# Side-chain changes in a minibinder for a Crp/Fnr family regulator

## The starting design

The starting design was a 72-residue minibinder that laid its β-strands against a Crp/Fnr family transcriptional regulator from Micrococcales. All structures and binding effects described here were computed, and none has been checked by experiment.

Target sequence: MNPGDARATSADTCVARVPVFASLSPHDQHRVEALARPTHLRAGETAYSADDDVSQLVVLHTGRLKIFRLLADGSEQLVRVLLPGEFTGETSVFTRQRPDGYAIALDESQLCVFRHDDLEALITQHPDIGLRMLAAVSERLSDTERRLSSVTSRGVESRLADYLLGLPSTWRDGIATVTLPLAKKDVAALLDTTPESFSRALKSLAEQGLIAVGAGRSVSITQPDRLQQLVDED

Starting binder: MLRIRLYSLSRNRVTVEPEDDDDDILIRLRSRRRDGDRLYYTFEYRYKRTGESGLIFVIREGDELSYEVRED

Here is the predicted structure of the unmutated complex.
């Protein structure tokens, strides 16, 4: 975002290319932009915190946010990673409650914030936005239910294999190379395991010849069909 | 023309493996939606060296998978 530039198109705003707003005309996108409060965060900066006095809907335009809750012992319980085009804070804002967790930027992020009354007015004027939000929330609920089932019924190796197979990949000669999008401790948390168990699972898959761990966060899936069979067997 | 192999882990996940090529091919799931008994997947692809790109549309209906490639 170039703060000194004249606004060129809605494609350069936090409303542009967001699936929830995708059906709006350019005119209506401009109206939504007028309600939005653009916010820029550097890595480590907070979008919202538990018990803030005001709940707000956060729509992410660029960057990544870590969504988590603090447990009684002070440890973090990772809820999910928010990606561009997604939103968070909806539970608290729709129920008029304080936020029940934290949203922190993992890297430089551009986002828009909506208050309850602005969101209510927006959905009243454009009911299709409400339907798209409901669909998005319903899909997240379904994914959460699958994650819960996976934790109770599958081992760490199977969950790791499934996770790797779902990442964006670069294919060459039957080998898929992926990059872990998060630090290993955060990936472990996403898989509902410890960093130590995650490292052991990664090593085990490598020892089985199913993957090769590369530099940084790079992982090559050297036998994708066999890795998928491991997921299917569990 | 891009040719692919499809793997199905479950009714909700499809893995796209492009046929071997001299270039690296990026594959990324763009969207997934359900409509009745059908699941629709849209993947993006991009050749790293040449920059050729497009979409892969996959339809799952029961146990059957089909796909169509649309080049940009």
């Amino acid at each position: 975002m170039n703060p000194g530039d004249a606004r060129a198109t809605s494609a350069d705003t936090c409303v542009a290319r967001v699936p929830v707003f995708a059906s709006l005309s350019p005119h209506d996108q401009h109206r939504v932009e007028a309600l939005a409060r653009p916010t820029h965060l550097r890595a480590g900066e907070t979008a919202y915190s538990a018990d803030d006095d005001v709940s707000q809907l956060v729509v992410l335009h660029t960057g990544r946010l870590k969504i988590f809750r603090l447990l009684a012992d002070g440890s973090e319980q990772l809820v999910r990673v928010l990606l561009p085009g997604e939103f968070t804070g909806e539970t608290s804002v729709f129920t008029r409650q304080r936020p029940d967790g934290y949203a922190i930027a993992l890297d430089e992020s551009q986002l828009c914030v909506f208050r309850h009354d602005d969101l209510e007015a927006l959905i009243t004027q454009h009911p299709d936005i409400g339907l798209r939000m409901l669909a998005a929330v319903s899909e997240r609920l379904s994914d959460t239910e699958r994650r819960l089932s996976s934790v109770t019924s599958r081992g760490v190796e199977s969950r790791l294999a499934d996770y790797l197979l779902g990442l964006p990949s670069t294919w060459r000669d039957g080998i898929a190379t992926v990059t872990l999008p998060l630090a290993k401790k955060d990936v472990a948390a996403l898989l509902d395991t410890t960093p130590e168990s995650f490292s052991r699972a990664l090593k085990s898959l490598a020892e089985q010849g199913l993957i090769a761990v590369g530099a940084g966060r790079s992982v090559s899936i050297t036998q994708p069909d066999r890795l998928q069979q491991l997921v299917d067997e569990d | 023309m891009l040719r692919i192999r499809l793997y199905s882990l479950s009714r909700n996940r499809v893995t796209v493996e492009p046929e071997d090529d001299d270039d690296d091919i990026l594959i990324r799931l763009r969207s997934r939606r359900r409509d009745g008994d059908r699941l629709y997947y849209t993947f993006e692809y991009r050749y790293k060296r040449t920059g050729e790109s497009g979409l892969i549309f996959v339809i799952r209906e029961g146990d059957e998978l089909s796909y169509e490639v649309r080049e940009d």

The binder's third strand paired with a target strand, I25 and I27 forming backbone hydrogen bonds with target W171 and S169. Binder E17, P18 and I27 lay against W171, and R28 touched target P168. In the loop before the third strand, binder D20, D22 and D24 met the target stretch from T170 to G174.

On the target's helices, binder Y7 rested against D225 and Q228, L9 touched Q228 and D232, and R13 formed a salt bridge with D162. Binder R32 paired with target E139 and D143, although it also lay near the positively charged R146.

Each trial made one change to the best design so far, called the parent sequence.

## Trial 1: D24->P

With D24->P in the loop before the third strand, the binder was predicted to bind more tightly. The aspartate had touched target T170 and formed a salt bridge with R172, whereas proline only rested against R172. Proline restricts the backbone, so a loop held in a suitable shape may have outweighed the lost charge pair. The change was carried forward.

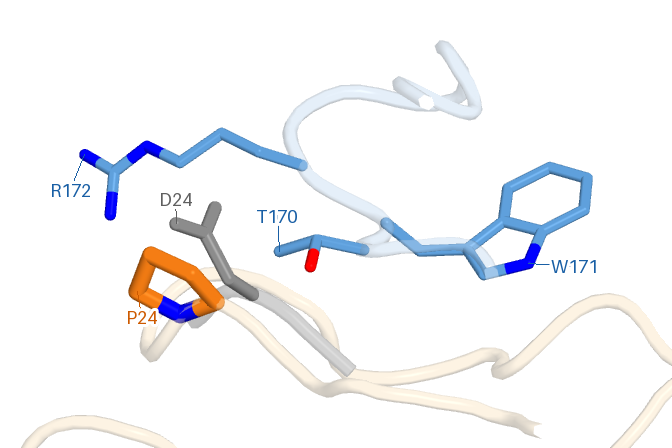
D24->P beside target T170, W171 and R172, with the old side chain in gray, the new one in orange and target residues in blue. Throughout, dashed lines are the polar contacts of just the one model drawn; the description keeps to bonds found in a majority of the models.

## Trial 2: L55->F

The change L55->F, in the fifth strand, left predicted binding about the same. Neither leucine nor phenylalanine made lasting contact with the target, so the aromatic ring added nothing evident to the interface. The parent sequence kept L55.

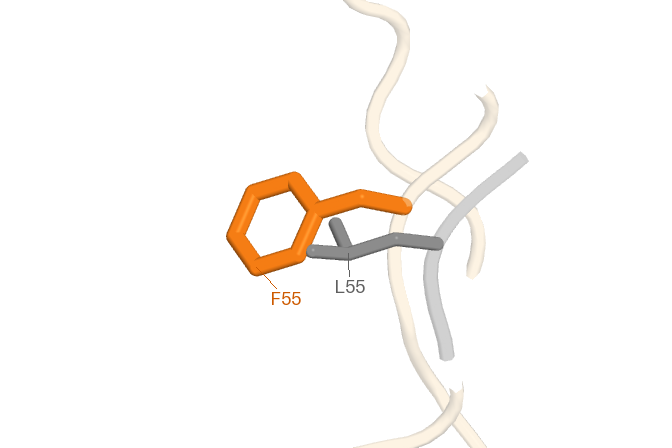
L55->F, with no target residue close enough to be drawn.

## Trial 3: D21->Y

The D21->Y variant was predicted to bind more weakly. In the parent sequence, this loop aspartate lay against target W171, R172 and D173 and hydrogen-bonded to the backbone of D173 and G174, despite the nearby negative charge of D173. Tyrosine removed that repulsion and bonded to the backbone of R172 and G174, but lost touch with D173. A compact carboxylate may fit this turn better than a bulky ring, and D21 was retained.

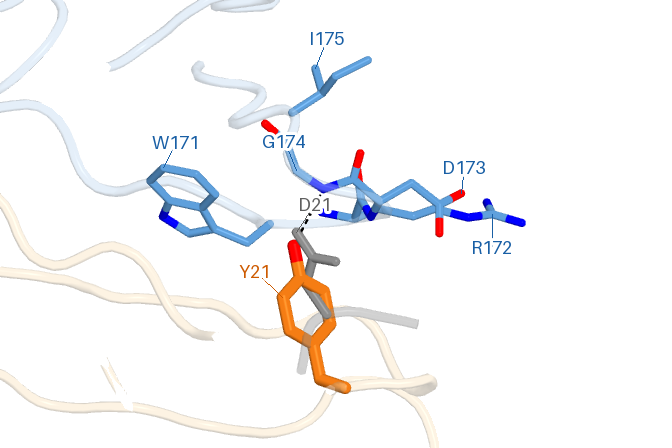
D21->Y near target W171, R172, D173, G174 and I175, with the old binder laid onto the new pose.

## Trial 4: P24->Y

Predicted binding became much weaker with P24->Y. Proline had rested against target R172, but the tyrosine variant could not be placed reliably on the target, leaving no new contacts to interpret. Lost loop rigidity together with added bulk could explain the result. Proline stayed.

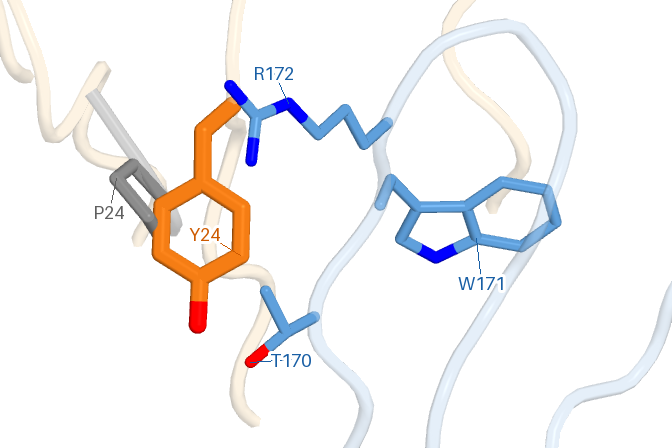
P24->Y beside target T170, W171 and R172.

## Trial 5: D21->E

Lengthening the loop aspartate through D21->E gave a binder predicted to bind more weakly. Aspartate had hydrogen-bonded to the backbone of target D173 and G174. Glutamate carries the same charge one methylene farther out, which might disturb that geometry, but the variant's position on the target was too uncertain to tell. The change was not kept.

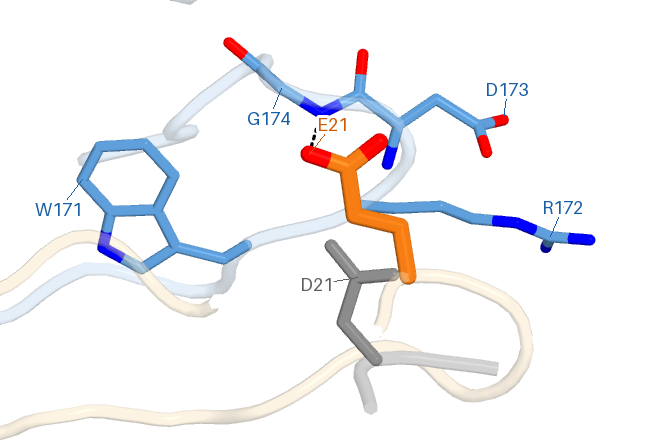
D21->E beside target W171, R172, D173 and G174.

## Trial 6: Y7->K

After Y7->K in the first strand, the binder was predicted to bind much more tightly. Tyrosine had simply leaned against target D225, whereas lysine formed a salt bridge with it. Other contacts appeared too: binder L9 met target P224, S10 touched Q228, and R13 hydrogen-bonded to Q228. Giving the acidic residue a positive partner probably helped this whole edge settle against the helix. The variant became the parent sequence.

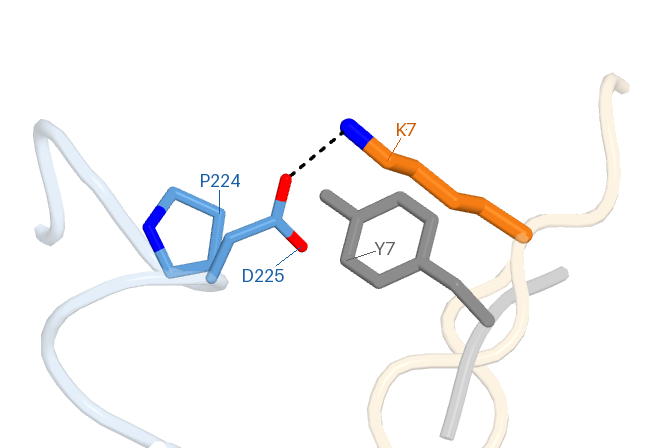
Y7->K beside target P224 and D225.

## Trial 7: R13->M

Replacing a second-strand arginine, R13->M, led to much weaker predicted binding. Arginine had formed a salt bridge with target D162, lain along L165 and hydrogen-bonded to Q228. The methionine variant had no dependable placement on the target. Methionine can mimic arginine's nonpolar stem but not its charged, hydrogen-bonding tip, which suggests that the tip mattered. R13 was retained.

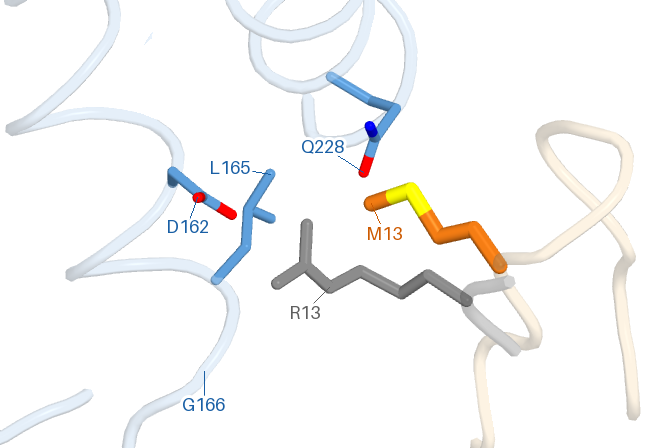
R13->M near target D162, L165, G166 and Q228, with the variant laid onto the earlier design's pose.

## Trial 8: T15->L

The binder carrying T15->L, also in the second strand, was predicted to bind more tightly. Threonine had made no consistent contact, while leucine reached both target W171 and P224. Its longer, nonpolar side chain apparently filled the space between the two rings. This seems to have outweighed the loss of binder V16's backbone hydrogen bond to W171 and of binder I25's packing against the same residue. L15 joined the parent sequence.

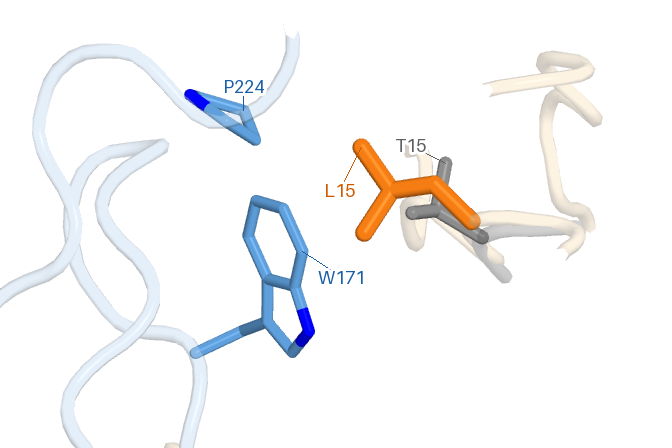
T15->L beside target W171 and P224.

## Trial 9: D72->N

Predicted binding was essentially unchanged by D72->N at the binder's C-terminus. Neither residue engaged the target. Elsewhere, binder R49 no longer sat near the like-charged target R172, but this brought no evident benefit, and the change was dropped.

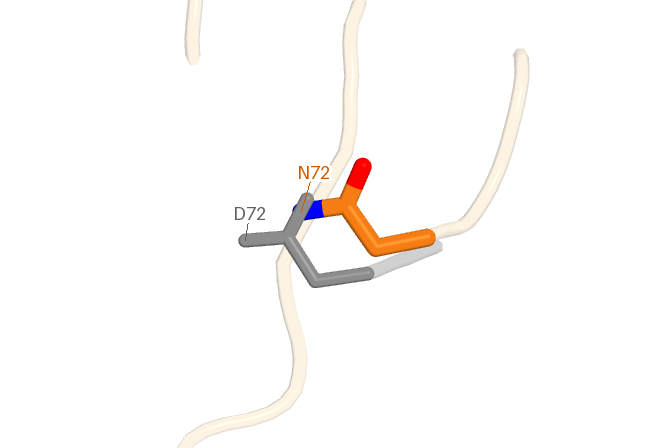
D72->N, with no target residue near enough to be shown.

## Trial 10: E61->R

The charge reversal E61->R, in the fifth strand, made little difference to predicted binding. Although the target site contained several acidic residues, arginine here found no stable partner, just as glutamate had found none. E61 remained.

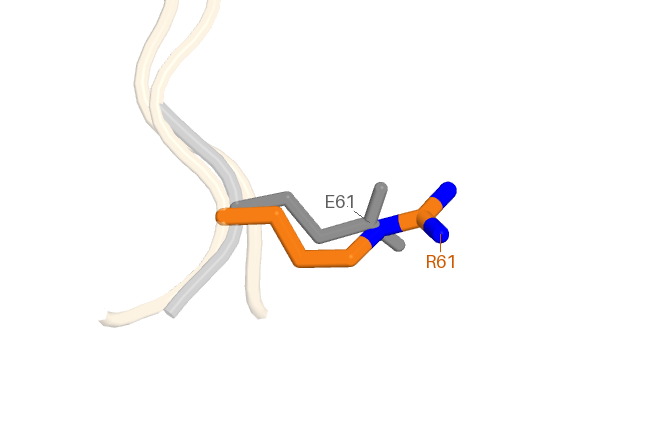
E61->R, with the old binder laid onto the new pose and no target residue close enough to be drawn.

## Trial 11: D21->E

Made in the parent sequence that now contained K7 and L15, D21->E was predicted to bind about as tightly as that parent. Aspartate had hydrogen-bonded to the target backbone from R172 to G174, and glutamate held no lasting contact. The neighboring binder D20, however, now touched D173 and bonded to its backbone, at the price of bringing like charges together.

This substitution by a neighbor, or the firmer interface elsewhere, may explain why a change that was unfavorable in trial 5 was now tolerated. D21 was kept.

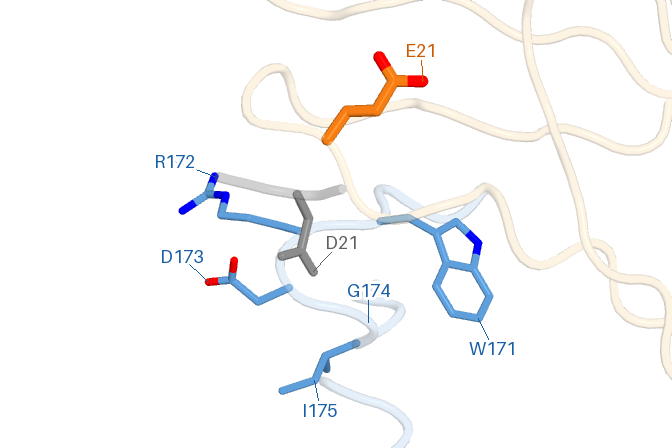
D21->E beside target W171, R172, D173, G174 and I175.

## Trial 12: R13->M

With L15 in place, R13->M was predicted to bind much more weakly than the parent sequence. Arginine had hydrogen-bonded to the backbone of target D162, in addition to its salt bridge there and its contacts with L165 and Q228. Once again, the methionine variant could not be positioned with confidence. The added nonpolar contact at position 15 apparently could not replace this polar network, and arginine stayed.

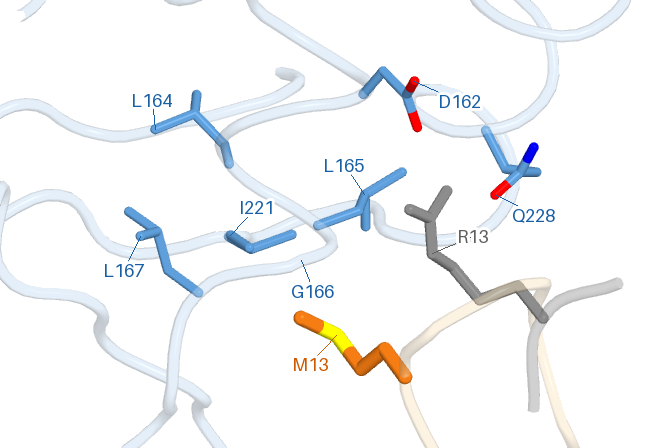
R13->M near target D162, L164, L165, G166, L167, I221 and Q228, with the variant laid onto the earlier design's pose.

## Trial 13: R60->Q

Removing a fifth-strand charge with R60->Q left predicted binding much as it was. Neither side chain held on to the target. Binder V16 regained its backbone hydrogen bond to target W171, without an apparent advantage, and the parent sequence kept R60.

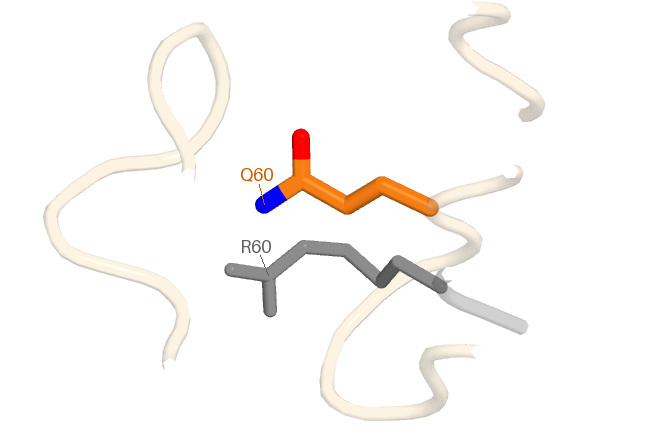
R60->Q, with no target residue close enough to appear.

## Trial 14: I25->T

The I25->T variant, altered in the third strand, was predicted to bind about equally well. Both residues paired with target W171 through the backbone, and threonine shares isoleucine's strand-favoring branch at the β-carbon, which may explain the tolerance. Binder V16 recovered its bond to W171, while binder L26 lost contact with target S169. The change was not adopted.

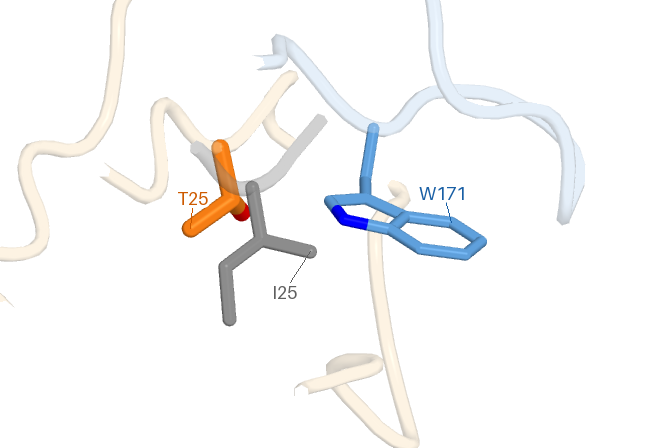
I25->T beside target W171.

## Trial 15: R49->L

In a binder loop, R49->L had no clear effect on predicted binding. Arginine had sat near target R172, and leucine removed that pairing of positive charges without making a contact of its own. The repulsion was probably mild, as it can be between flexible side chains in water. R49 stayed.

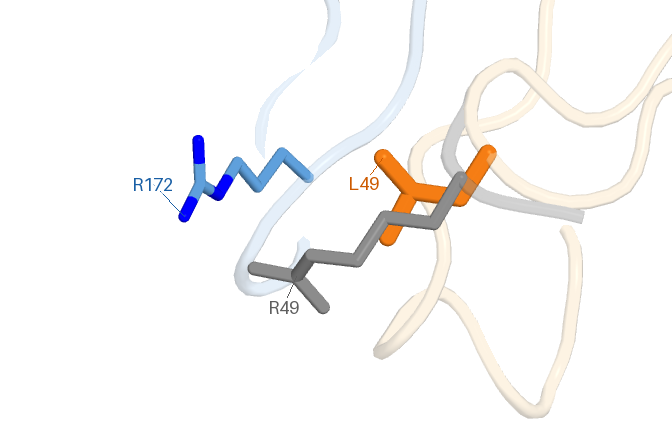
R49->L near target R172.

## Trial 16: L9->F

Enlarging a first-strand side chain by L9->F gave a binder predicted to bind much more weakly. Leucine had fitted against target P224, D225 and Q228, whereas phenylalanine touched only Q228. Binder S10 exchanged its contact with Q228 for a hydrogen bond to target D232, and binder R11 came near the like-charged target R154. The rigid ring probably fitted the helix surface poorly and displaced this edge of the binder. Leucine was retained.

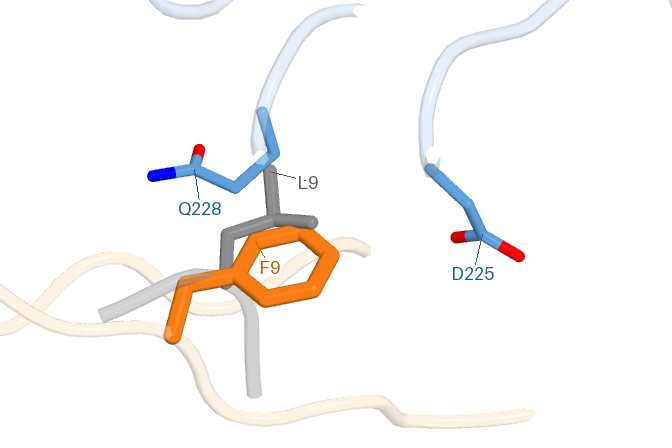
L9->F near target D225 and Q228, with the old binder laid onto the new pose.

## Trial 17: I25->M

With I25->M, the binder was predicted to bind more weakly. The backbone pairing with target W171 survived, and binder V16 regained its bond to that residue. Binder D21, however, lost its contact with W171 and its hydrogen bond to the R172 backbone. Unlike isoleucine and threonine, methionine has no β-branch, so it may have supported the strand and adjoining loop less well. The parent sequence kept I25.

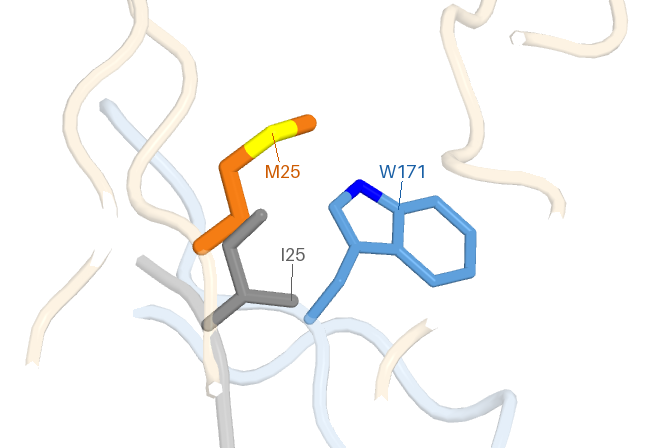
I25->M beside target W171.

## The design with Y7->K, T15->L and D24->P

The best design overall carried these three changes. It was predicted to bind much more tightly than the starting design, and its interface was modeled with confidence.

Final binder: MLRIRLKSLSRNRVLVEPEDDDDPILIRLRSRRRDGDRLYYTFEYRYKRTGESGLIFVIREGDELSYEVRED

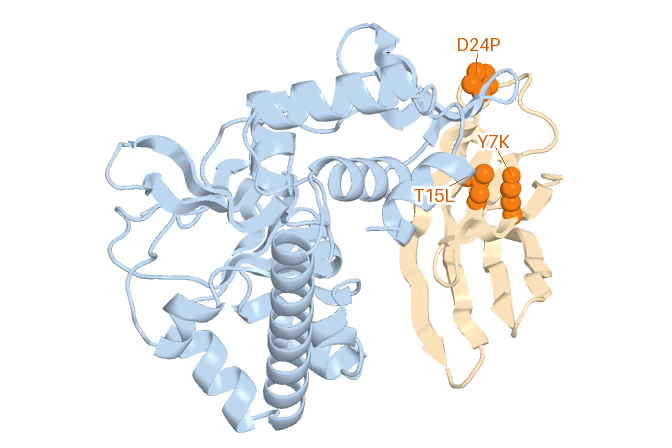
The whole final complex, with the target in pale blue, the binder in pale orange and the side chains that differ from the start as orange spheres.

## What this target wants from a binder

The predictions favored a binder that engaged both the target's strand edge and its neighboring helices. At the helices, they favored positive side chains with direct acidic partners: K7 for target D225, and R13 for target D162, with a further hydrogen bond to Q228. Leucine suited position 9, against target P224, D225 and Q228, and position 15, against W171 and P224.

Along the strand edge, binder I25 and I27 supplied backbone pairing, while E17, P18 and I27 lay against target W171. Position 25 appeared to prefer a β-branched residue, whether isoleucine or threonine. In the preceding loop, proline was favored at 24, and aspartate was the most dependable choice at 21, where it bonded to the target backbone.

The predictions argued against the aromatic replacements tried at 9, 21 and 24, and against methionine at 13 or 25. The changes at 49, 55, 60, 61 and 72, where the new side chains found no target partner, offered no predicted gain.